The target was a thioesterase domain-containing protein from Erythrobacteraceae: MSDTAQFLARSAYATALGIEHARDLQGPGGSEEGQPIMRLDGGDPISGRPGFYHGGAISGLLETTGYAGLRHALIQRGDELPALKPINITVQFLAPAKAGLLLAQARISKLGRRSAHVEIACWQDDRDKPRATALMNVLMVPQD

The starting nanobody, numbered sequentially along its chain, was: EVQLVESGGGLVQAGGSLRLSCVASGITISDHRMAWYRQPPGNERDWVATIRDTKTIYADSVKGRFTVSRDNAKNTLYLQMNSLEPEDTATYYCWDIDNKIWGQGTLVTVSS

Computed backbone of the complex, before any changes:
Amino acid sequence: MSDTAQFLARSAYATALGIEHARDLQGPGGSEEGQPIMRLDGGDPISGRPGFYHGGAISGLLETTGYAGLRHALIQRGDELPALKPINITVQFLAPAKAGLLLAQARISKLGRRSAHVEIACWQDDRDKPRATALMNVLMVPQD
Amino acid sequence: EVQLVESGGGLVQAGGSLRLSCVASGITISDHRMAWYRQPPGNERDWVATIRDTKTIYADSVKGRFTVSRDNAKNTLYLQMNSLEPEDTATYYCWDIDNKIWGQGTLVTVSS
């Protein structure tokens, strides 16, 4: 079981939102080299308005994707895994997200020894037209 | 004495290329997990890339532009940096993950 699958399985928050690893969308056999793609696909799991995802669900997808992506990068880096503590997350809602498949992926813009900067976008039909984006700053505490 | 010594830094224009070297002495690094880090001015050291055997892994910010390699006969780790941007300005360090030893660093300045 991949680290992403274990992370999601242990996250009551991700489970409550219905967030899944979209391994089938990362290419044949689900590449382990690339940033994990996460998804929501269950219509309106936390209703705000009919036919659209609640902003809180979108924010939850972005944050969960950010942590999954950061864990992936830390494993790729090859040093001991630090404890991760949130500093902040800033979400920009760019366009409505209709009920249906919603995808998200992180990009790690900075991976230091004590902090990381994580960019996340979510999209539906077109990755170049994201529904929302987030910027996460994470404190990383060595566990010796 | 075990040492890692980086070289090859300098001033380069945006879009340019530079090749860094990290020469190990007092140890053989051919089968070690080795990494490159960089420290931008006023910041902590940020991870750039890791090499383990023949497998190379890169930070998202440098993928497609940077390549790590090593020459076991020369006990040397390399970082080829292409399409350099001003954001790549930093002191670059090699890191032996297995022995937990840093090099002393080499400064790269990318001018706009």

All structures and effects on binding were estimated by computation, and none was measured.

## Mutant 1

Binder threonine 50, which hydrogen-bonded to the backbone of target Arg77, was changed to aspartate. In this mutant, predicted recognition of the target was poorer than in the starting design. No reliable pose emerged, perhaps because aspartate cannot donate a hydrogen bond as threonine does.

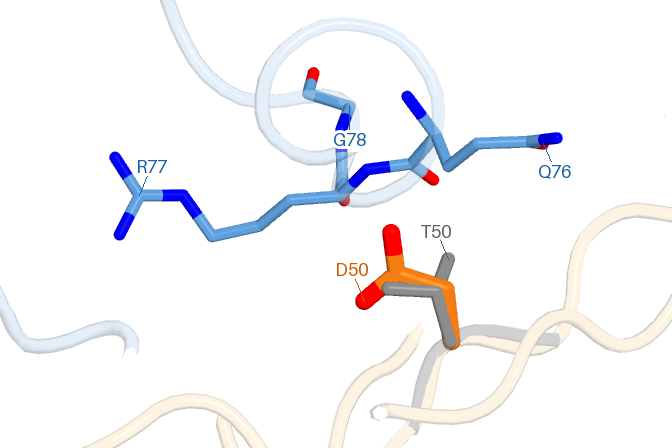
Threonine 50 (gray) to aspartate (orange), with target Gln76, Arg77 and Gly78 (blue). These views use one predicted model apiece and draw its polar contacts as dashes; the text goes by what most predictions agree on, which may be fewer bonds.

## Mutant 2

Isoleucine 97 to valine shortened a CDR3 side chain that grazed target Arg77, Gly78 and Asp79. When binding was modelled, the result was a loss relative to the starting design. The complex was uncertain, but even this marginal contact may have mattered.

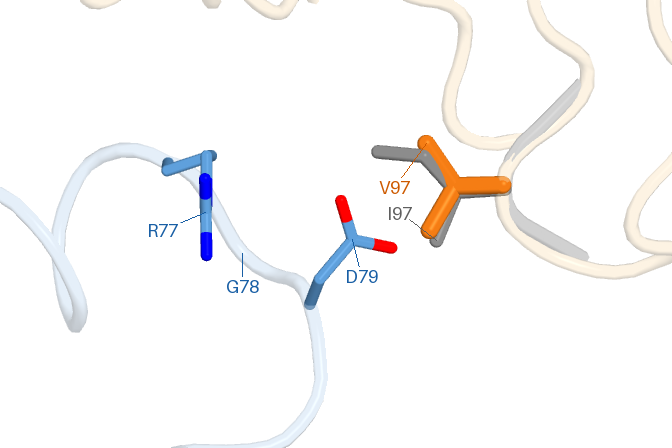
Isoleucine 97 to valine, beside target Arg77, Gly78 and Asp79.

## Mutant 3

Tryptophan 95 to arginine was paired with isoleucine 97 to lysine. The tryptophan had hydrogen-bonded to target Asp79, in the loop that the isoleucine brushed. Together, the substitutions were predicted to impair binding. No clear pose resulted, suggesting that positive charge near Asp79 could not replace the original fit.

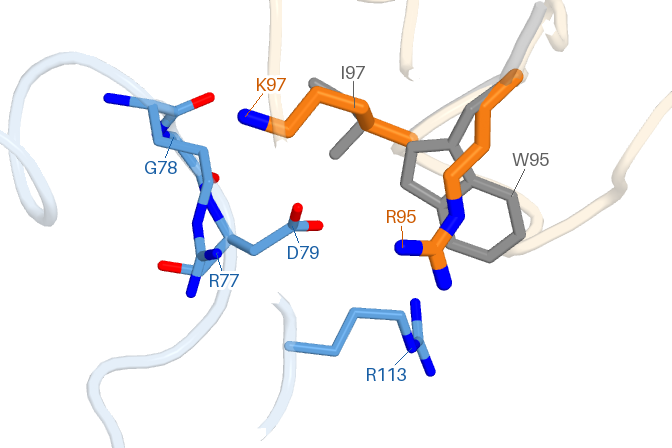
Tryptophan 95 to arginine and isoleucine 97 to lysine, with target Arg77 to Asp79 and Arg113.

## Mutant 4

Threonine 28 to aspartate and tyrosine 58 to serine replaced binder residues without persistent target contacts. The binder carrying both was predicted to outperform the starting design and became the current lead. Neither new residue engaged the target steadily, so the contacts left the gain unexplained.

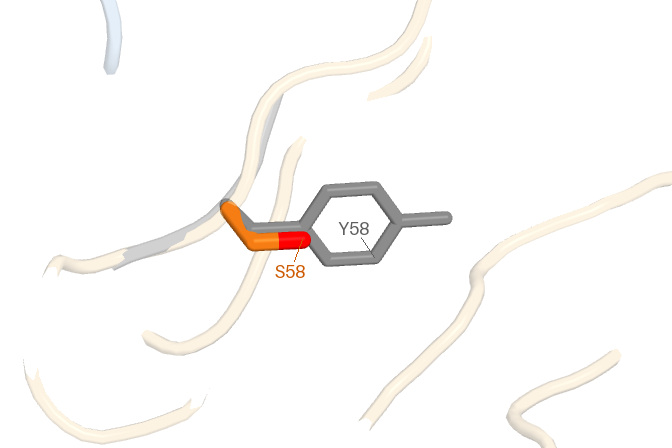
Tyrosine 58 to serine, with no target residue close enough to draw.

## Mutant 5

Asparagine 99 to aspartate altered a CDR3 residue with no stable partner on the target. Predicted binding improved, and the substitution was kept. Asp99 also lacked a partner, but binder Ile97 now packed against target Gly78, and binder Arg45 regained the starting design's backbone hydrogen bond to target Arg113. The effect was probably indirect.

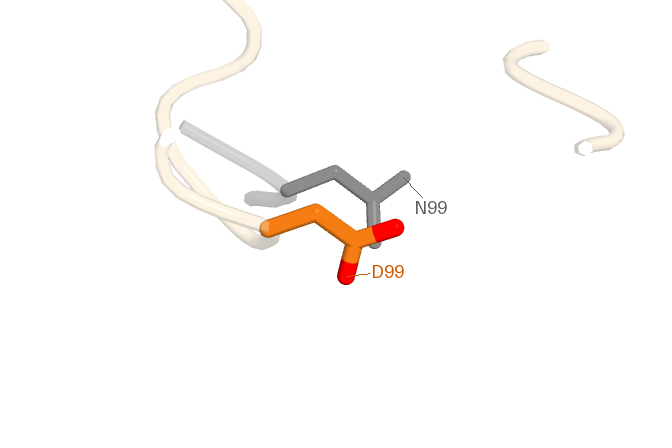
Asparagine 99 to aspartate, with no target residue in range.

## Mutant 6

Isoleucine 57, a CDR2 residue resting against target Glu33 and Gln76, was changed to leucine. This produced much weaker predicted binding than in the current lead. The new contacts were uncertain, but since the two residues are isomers, shape was the likely cause.

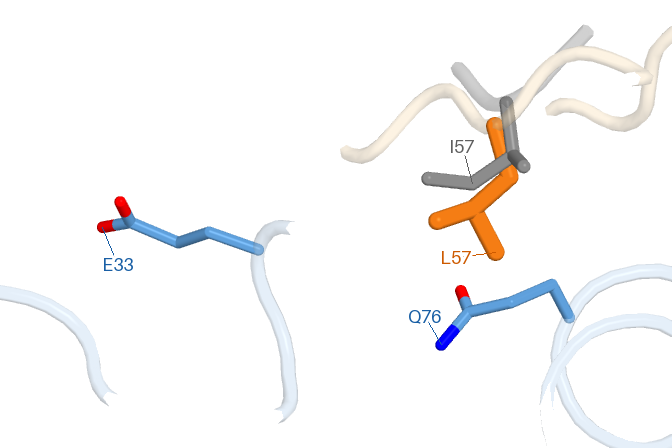
Isoleucine 57 to leucine, beside target Glu33 and Gln76.

## Mutant 7

Tryptophan 95 to phenylalanine accompanied lysine 100 to asparagine. The tryptophan had hydrogen-bonded to target Asp79, while the lysine scarcely reached target Glu80. Modelled recognition was far poorer than in the current lead. No dependable pose formed. Phenylalanine lacks the indole NH donor, a plausible cause, although neither substitution was tested alone.

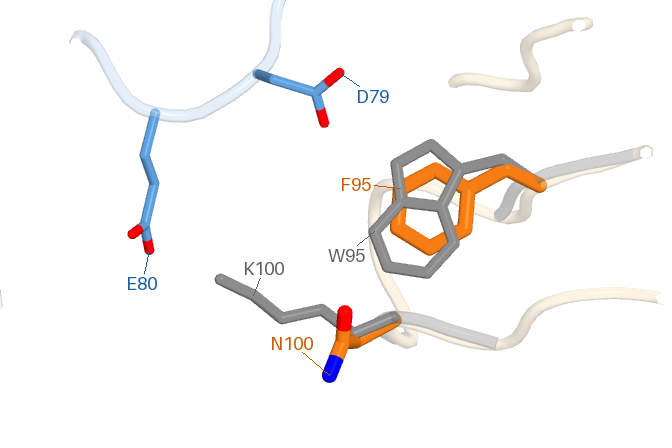
Tryptophan 95 to phenylalanine and lysine 100 to asparagine, with target Asp79 and Glu80.

## Mutant 8

Binder isoleucine 97, now packed against target Gly78, was changed to tryptophan. The computed result for binding was a large loss relative to the current lead. The binder could not be placed reliably, possibly because an indole was too bulky so near the target backbone.

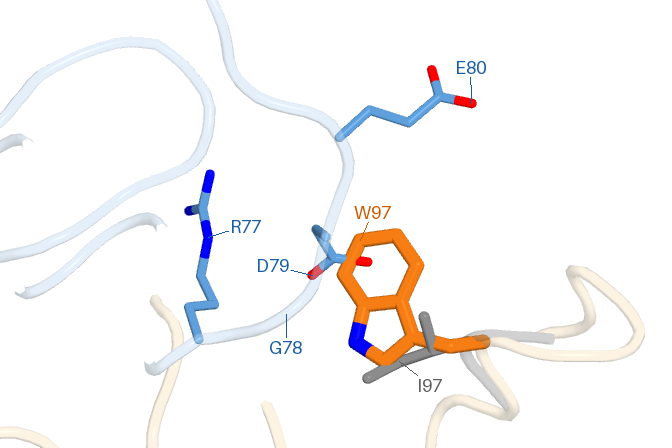
Isoleucine 97 to tryptophan, beside target Arg77 to Glu80.

## Mutant 9

Threonine 50 to alanine, threonine 56 to serine and isoleucine 97 to leucine were combined. On the target, the old residues had respectively bonded to the Arg77 backbone, grazed Glu33 and rested on Gly78. The combination was expected to impair binding severely. Its pose was unresolved, and loss of the Thr50 hydroxyl was only one possible cause.

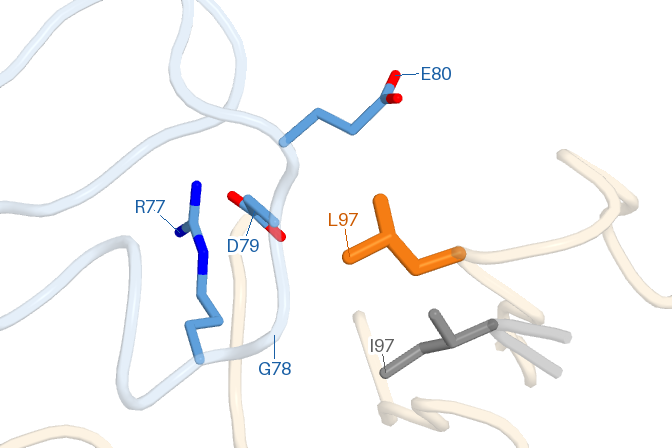
Isoleucine 97 to leucine, beside target Arg77 to Glu80.

## Mutant 10

Isoleucine 97 to leucine and lysine 100 to arginine replaced residues that lay against target Gly78 and brushed target Glu80, respectively. This binder fell far short of the current lead in predicted binding. With no trustworthy pose, the loss could not be assigned to either conservative change.

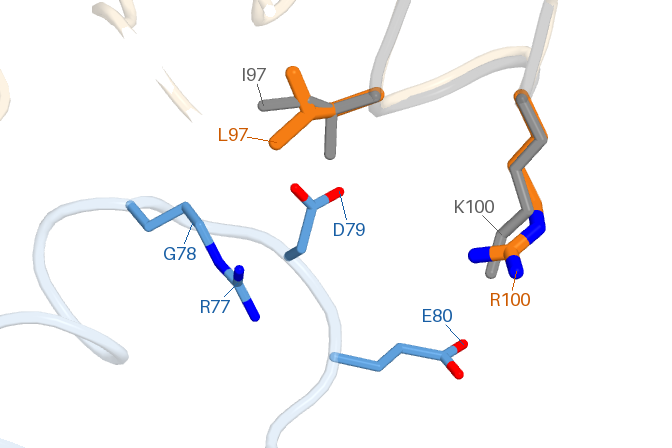
Isoleucine 97 to leucine and lysine 100 to arginine, with target Arg77 to Glu80.

## Mutant 11

Serine 58 to tyrosine, a reversion at a site without lasting contacts, was combined with lysine 100 to arginine, at the fringe of target Glu80. Predicted binding worsened sharply. The interface was undefined, although the arginine shared with the preceding mutant suggested a common cause.

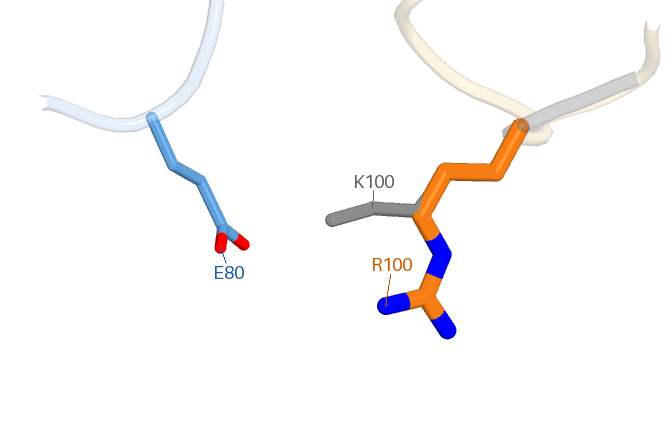
Lysine 100 to arginine, near target Glu80.

## Mutant 12

Lysine 100 to arginine was next made alone, altering the faint contact with target Glu80. It produced much weaker modelled binding. No reliable pose explained why so peripheral a residue mattered, but this substitution could by itself have accounted for the preceding two losses.

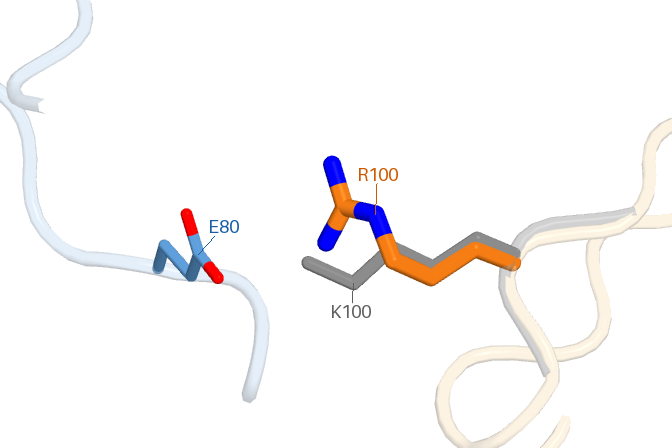
Lysine 100 to arginine, with target Glu80.

## Mutant 13

Binder isoleucine 57, in contact with target Glu33 and Gln76, was changed to phenylalanine. Predicted recognition was greatly improved, and this mutant became the current lead. Phe57 kept only the packing against Gln76. A flat ring may have covered that glutamine better than branched isoleucine or leucine could.

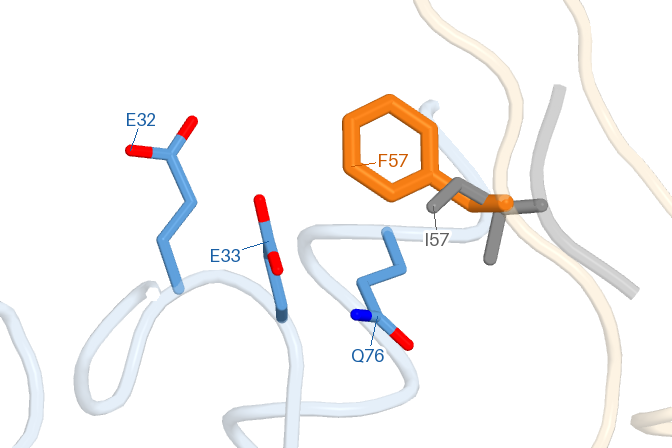
Isoleucine 57 to phenylalanine, with target Glu32, Glu33 and Gln76.

## Mutant 14

Arginine 52 to leucine replaced a CDR2 residue that lightly touched target Ile75, Gln76 and Gly78. When binding was computed, the result was approximate parity with the current lead, which was retained. Leu52 made no lasting contact, suggesting that the arginine had contributed little.

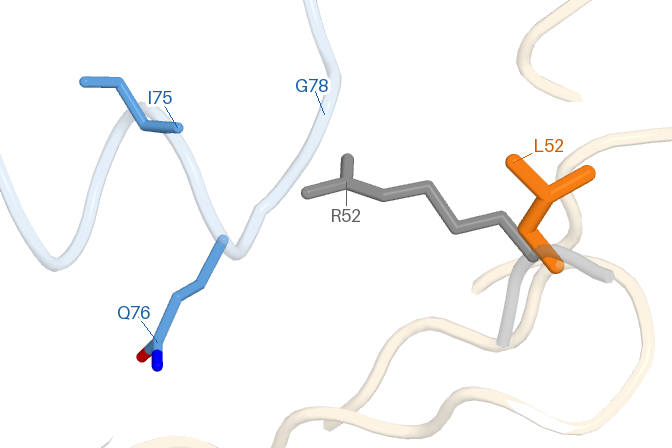
Arginine 52 to leucine, near target Ile75, Gln76 and Gly78.

## Mutant 15

Arginine 52 to tyrosine, phenylalanine 57 to aspartate and serine 58 to arginine were made together. The phenylalanine had packed against target Gln76, which the other two only skimmed. The set was predicted to impair binding greatly. No credible pose remained, and removal of the ring at 57 was a likely but unisolated cause.

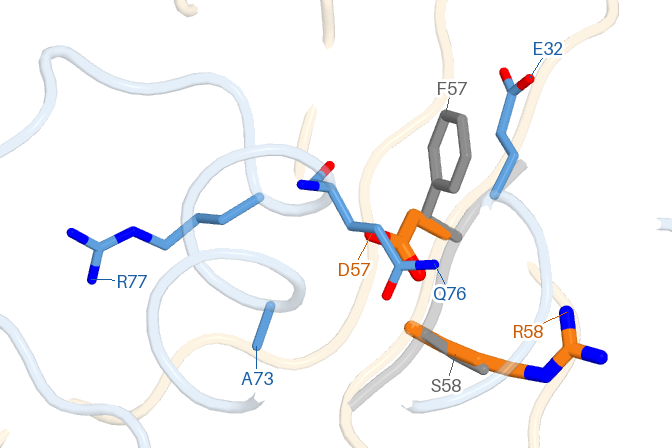
Phenylalanine 57 to aspartate and serine 58 to arginine, with target Glu32, Ala73, Gln76 and Arg77.

## Mutant 16

Binder threonine 50, which both packed against target Arg77 and bonded to its backbone, was changed to methionine. This binder was predicted to underperform the current lead by a wide margin. Its placement was uncertain, plausibly because methionine is longer and has no hydroxyl.

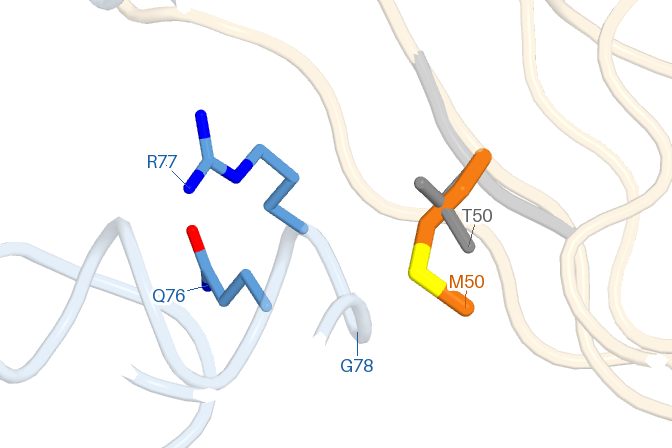
Threonine 50 to methionine, beside target Gln76, Arg77 and Gly78.

## Mutant 17

Arginine 33 to glycine, lysine 55 to serine and phenylalanine 57 to tyrosine were combined. The arginine had hydrogen-bonded to the backbone of target Gly78, the lysine had no steady partner, and the phenylalanine lay on target Gln76. Predicted binding improved, and all three were carried forward. Tyr57 preserved the packing, whereas Gly33 and Ser55 made no stable contacts. The arginine's bond thus appeared dispensable, but the contacts did not reveal the source of the gain.

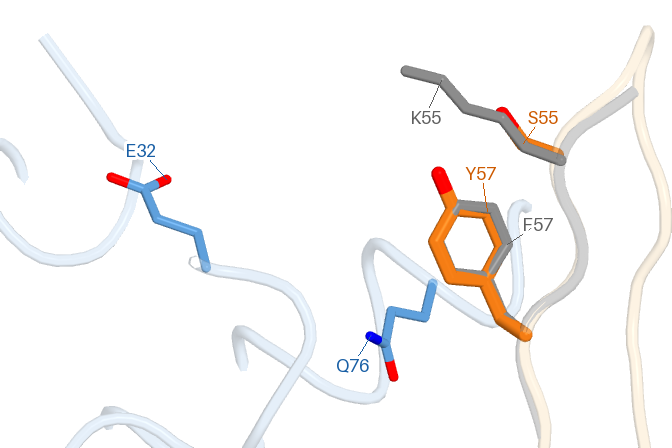
Lysine 55 to serine and phenylalanine 57 to tyrosine, with target Glu32 and Gln76.

## Mutant 18

Binder threonine 50, still bonded to and packed against target Arg77, was changed to tryptophan. This produced far weaker predicted binding, and the current lead stood. No convincing pose was found. As with the other replacements here, the hydroxyl was lost, and the large ring probably added crowding.

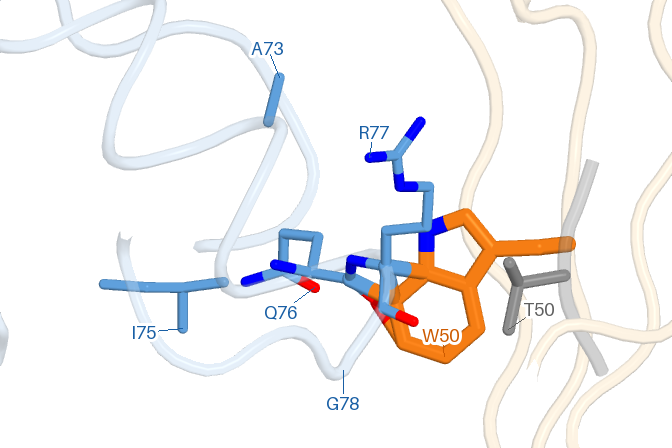
Threonine 50 to tryptophan, with target Ala73 and Ile75 to Gly78.

## The final design and the target's preferences

The best design was mutant 17, predicted to bind far better than the starting nanobody through a confidently modelled interface. It carried threonine 28 to aspartate, arginine 33 to glycine, lysine 55 to serine, isoleucine 57 to tyrosine, tyrosine 58 to serine and asparagine 99 to aspartate.

Its sequence was: EVQLVESGGGLVQAGGSLRLSCVASGIDISDHGMAWYRQPPGNERDWVATIRDTSTYSADSVKGRFTVSRDNAKNTLYLQMNSLEPEDTATYYCWDIDDKIWGQGTLVTVSS

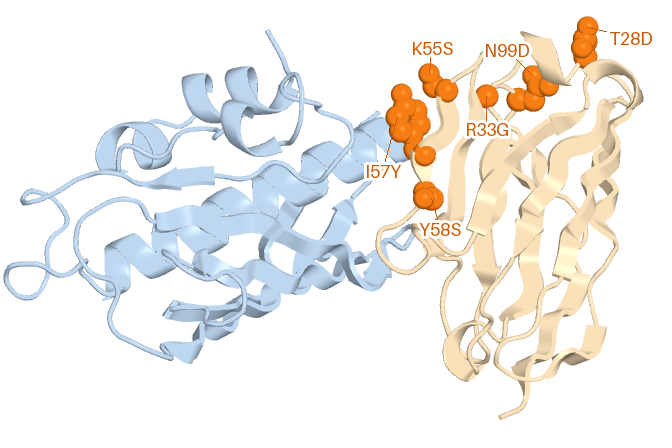
The final complex, with the target pale blue, the binder pale orange and the substituted side chains as orange spheres.

Much of the modelled interface rested on framework residues that were never varied. Binder Glu44 and Asp46 formed salt bridges with target Lys110, while binder Arg45 and Trp47 made backbone hydrogen bonds with target Arg113 and Leu111, respectively. Binder Tyr37 and Trp102 packed against target Arg113, and binder Asp60 met target Arg107 and Ile108. Acidic and aromatic side chains thus appeared to suit this basic surface.

Along target Gln76 to Asp79, the predictions favored a binder with an aromatic ring at 57 against Gln76, threonine at 50 for the Arg77 backbone, and isoleucine at 97 against Gly78 and Asp79. Binder Trp95 and Tyr37 supplied hydrogen bonds to that aspartate. The predictions disfavored charge or bulk at 50, leucine at 57, valine or tryptophan at 97, arginine at 100, and both combinations that removed Trp95. Every accepted step except the introduction of Phe57 also made the binder more negative, so the predictions may favor a lower net charge, although that explanation remained an inference.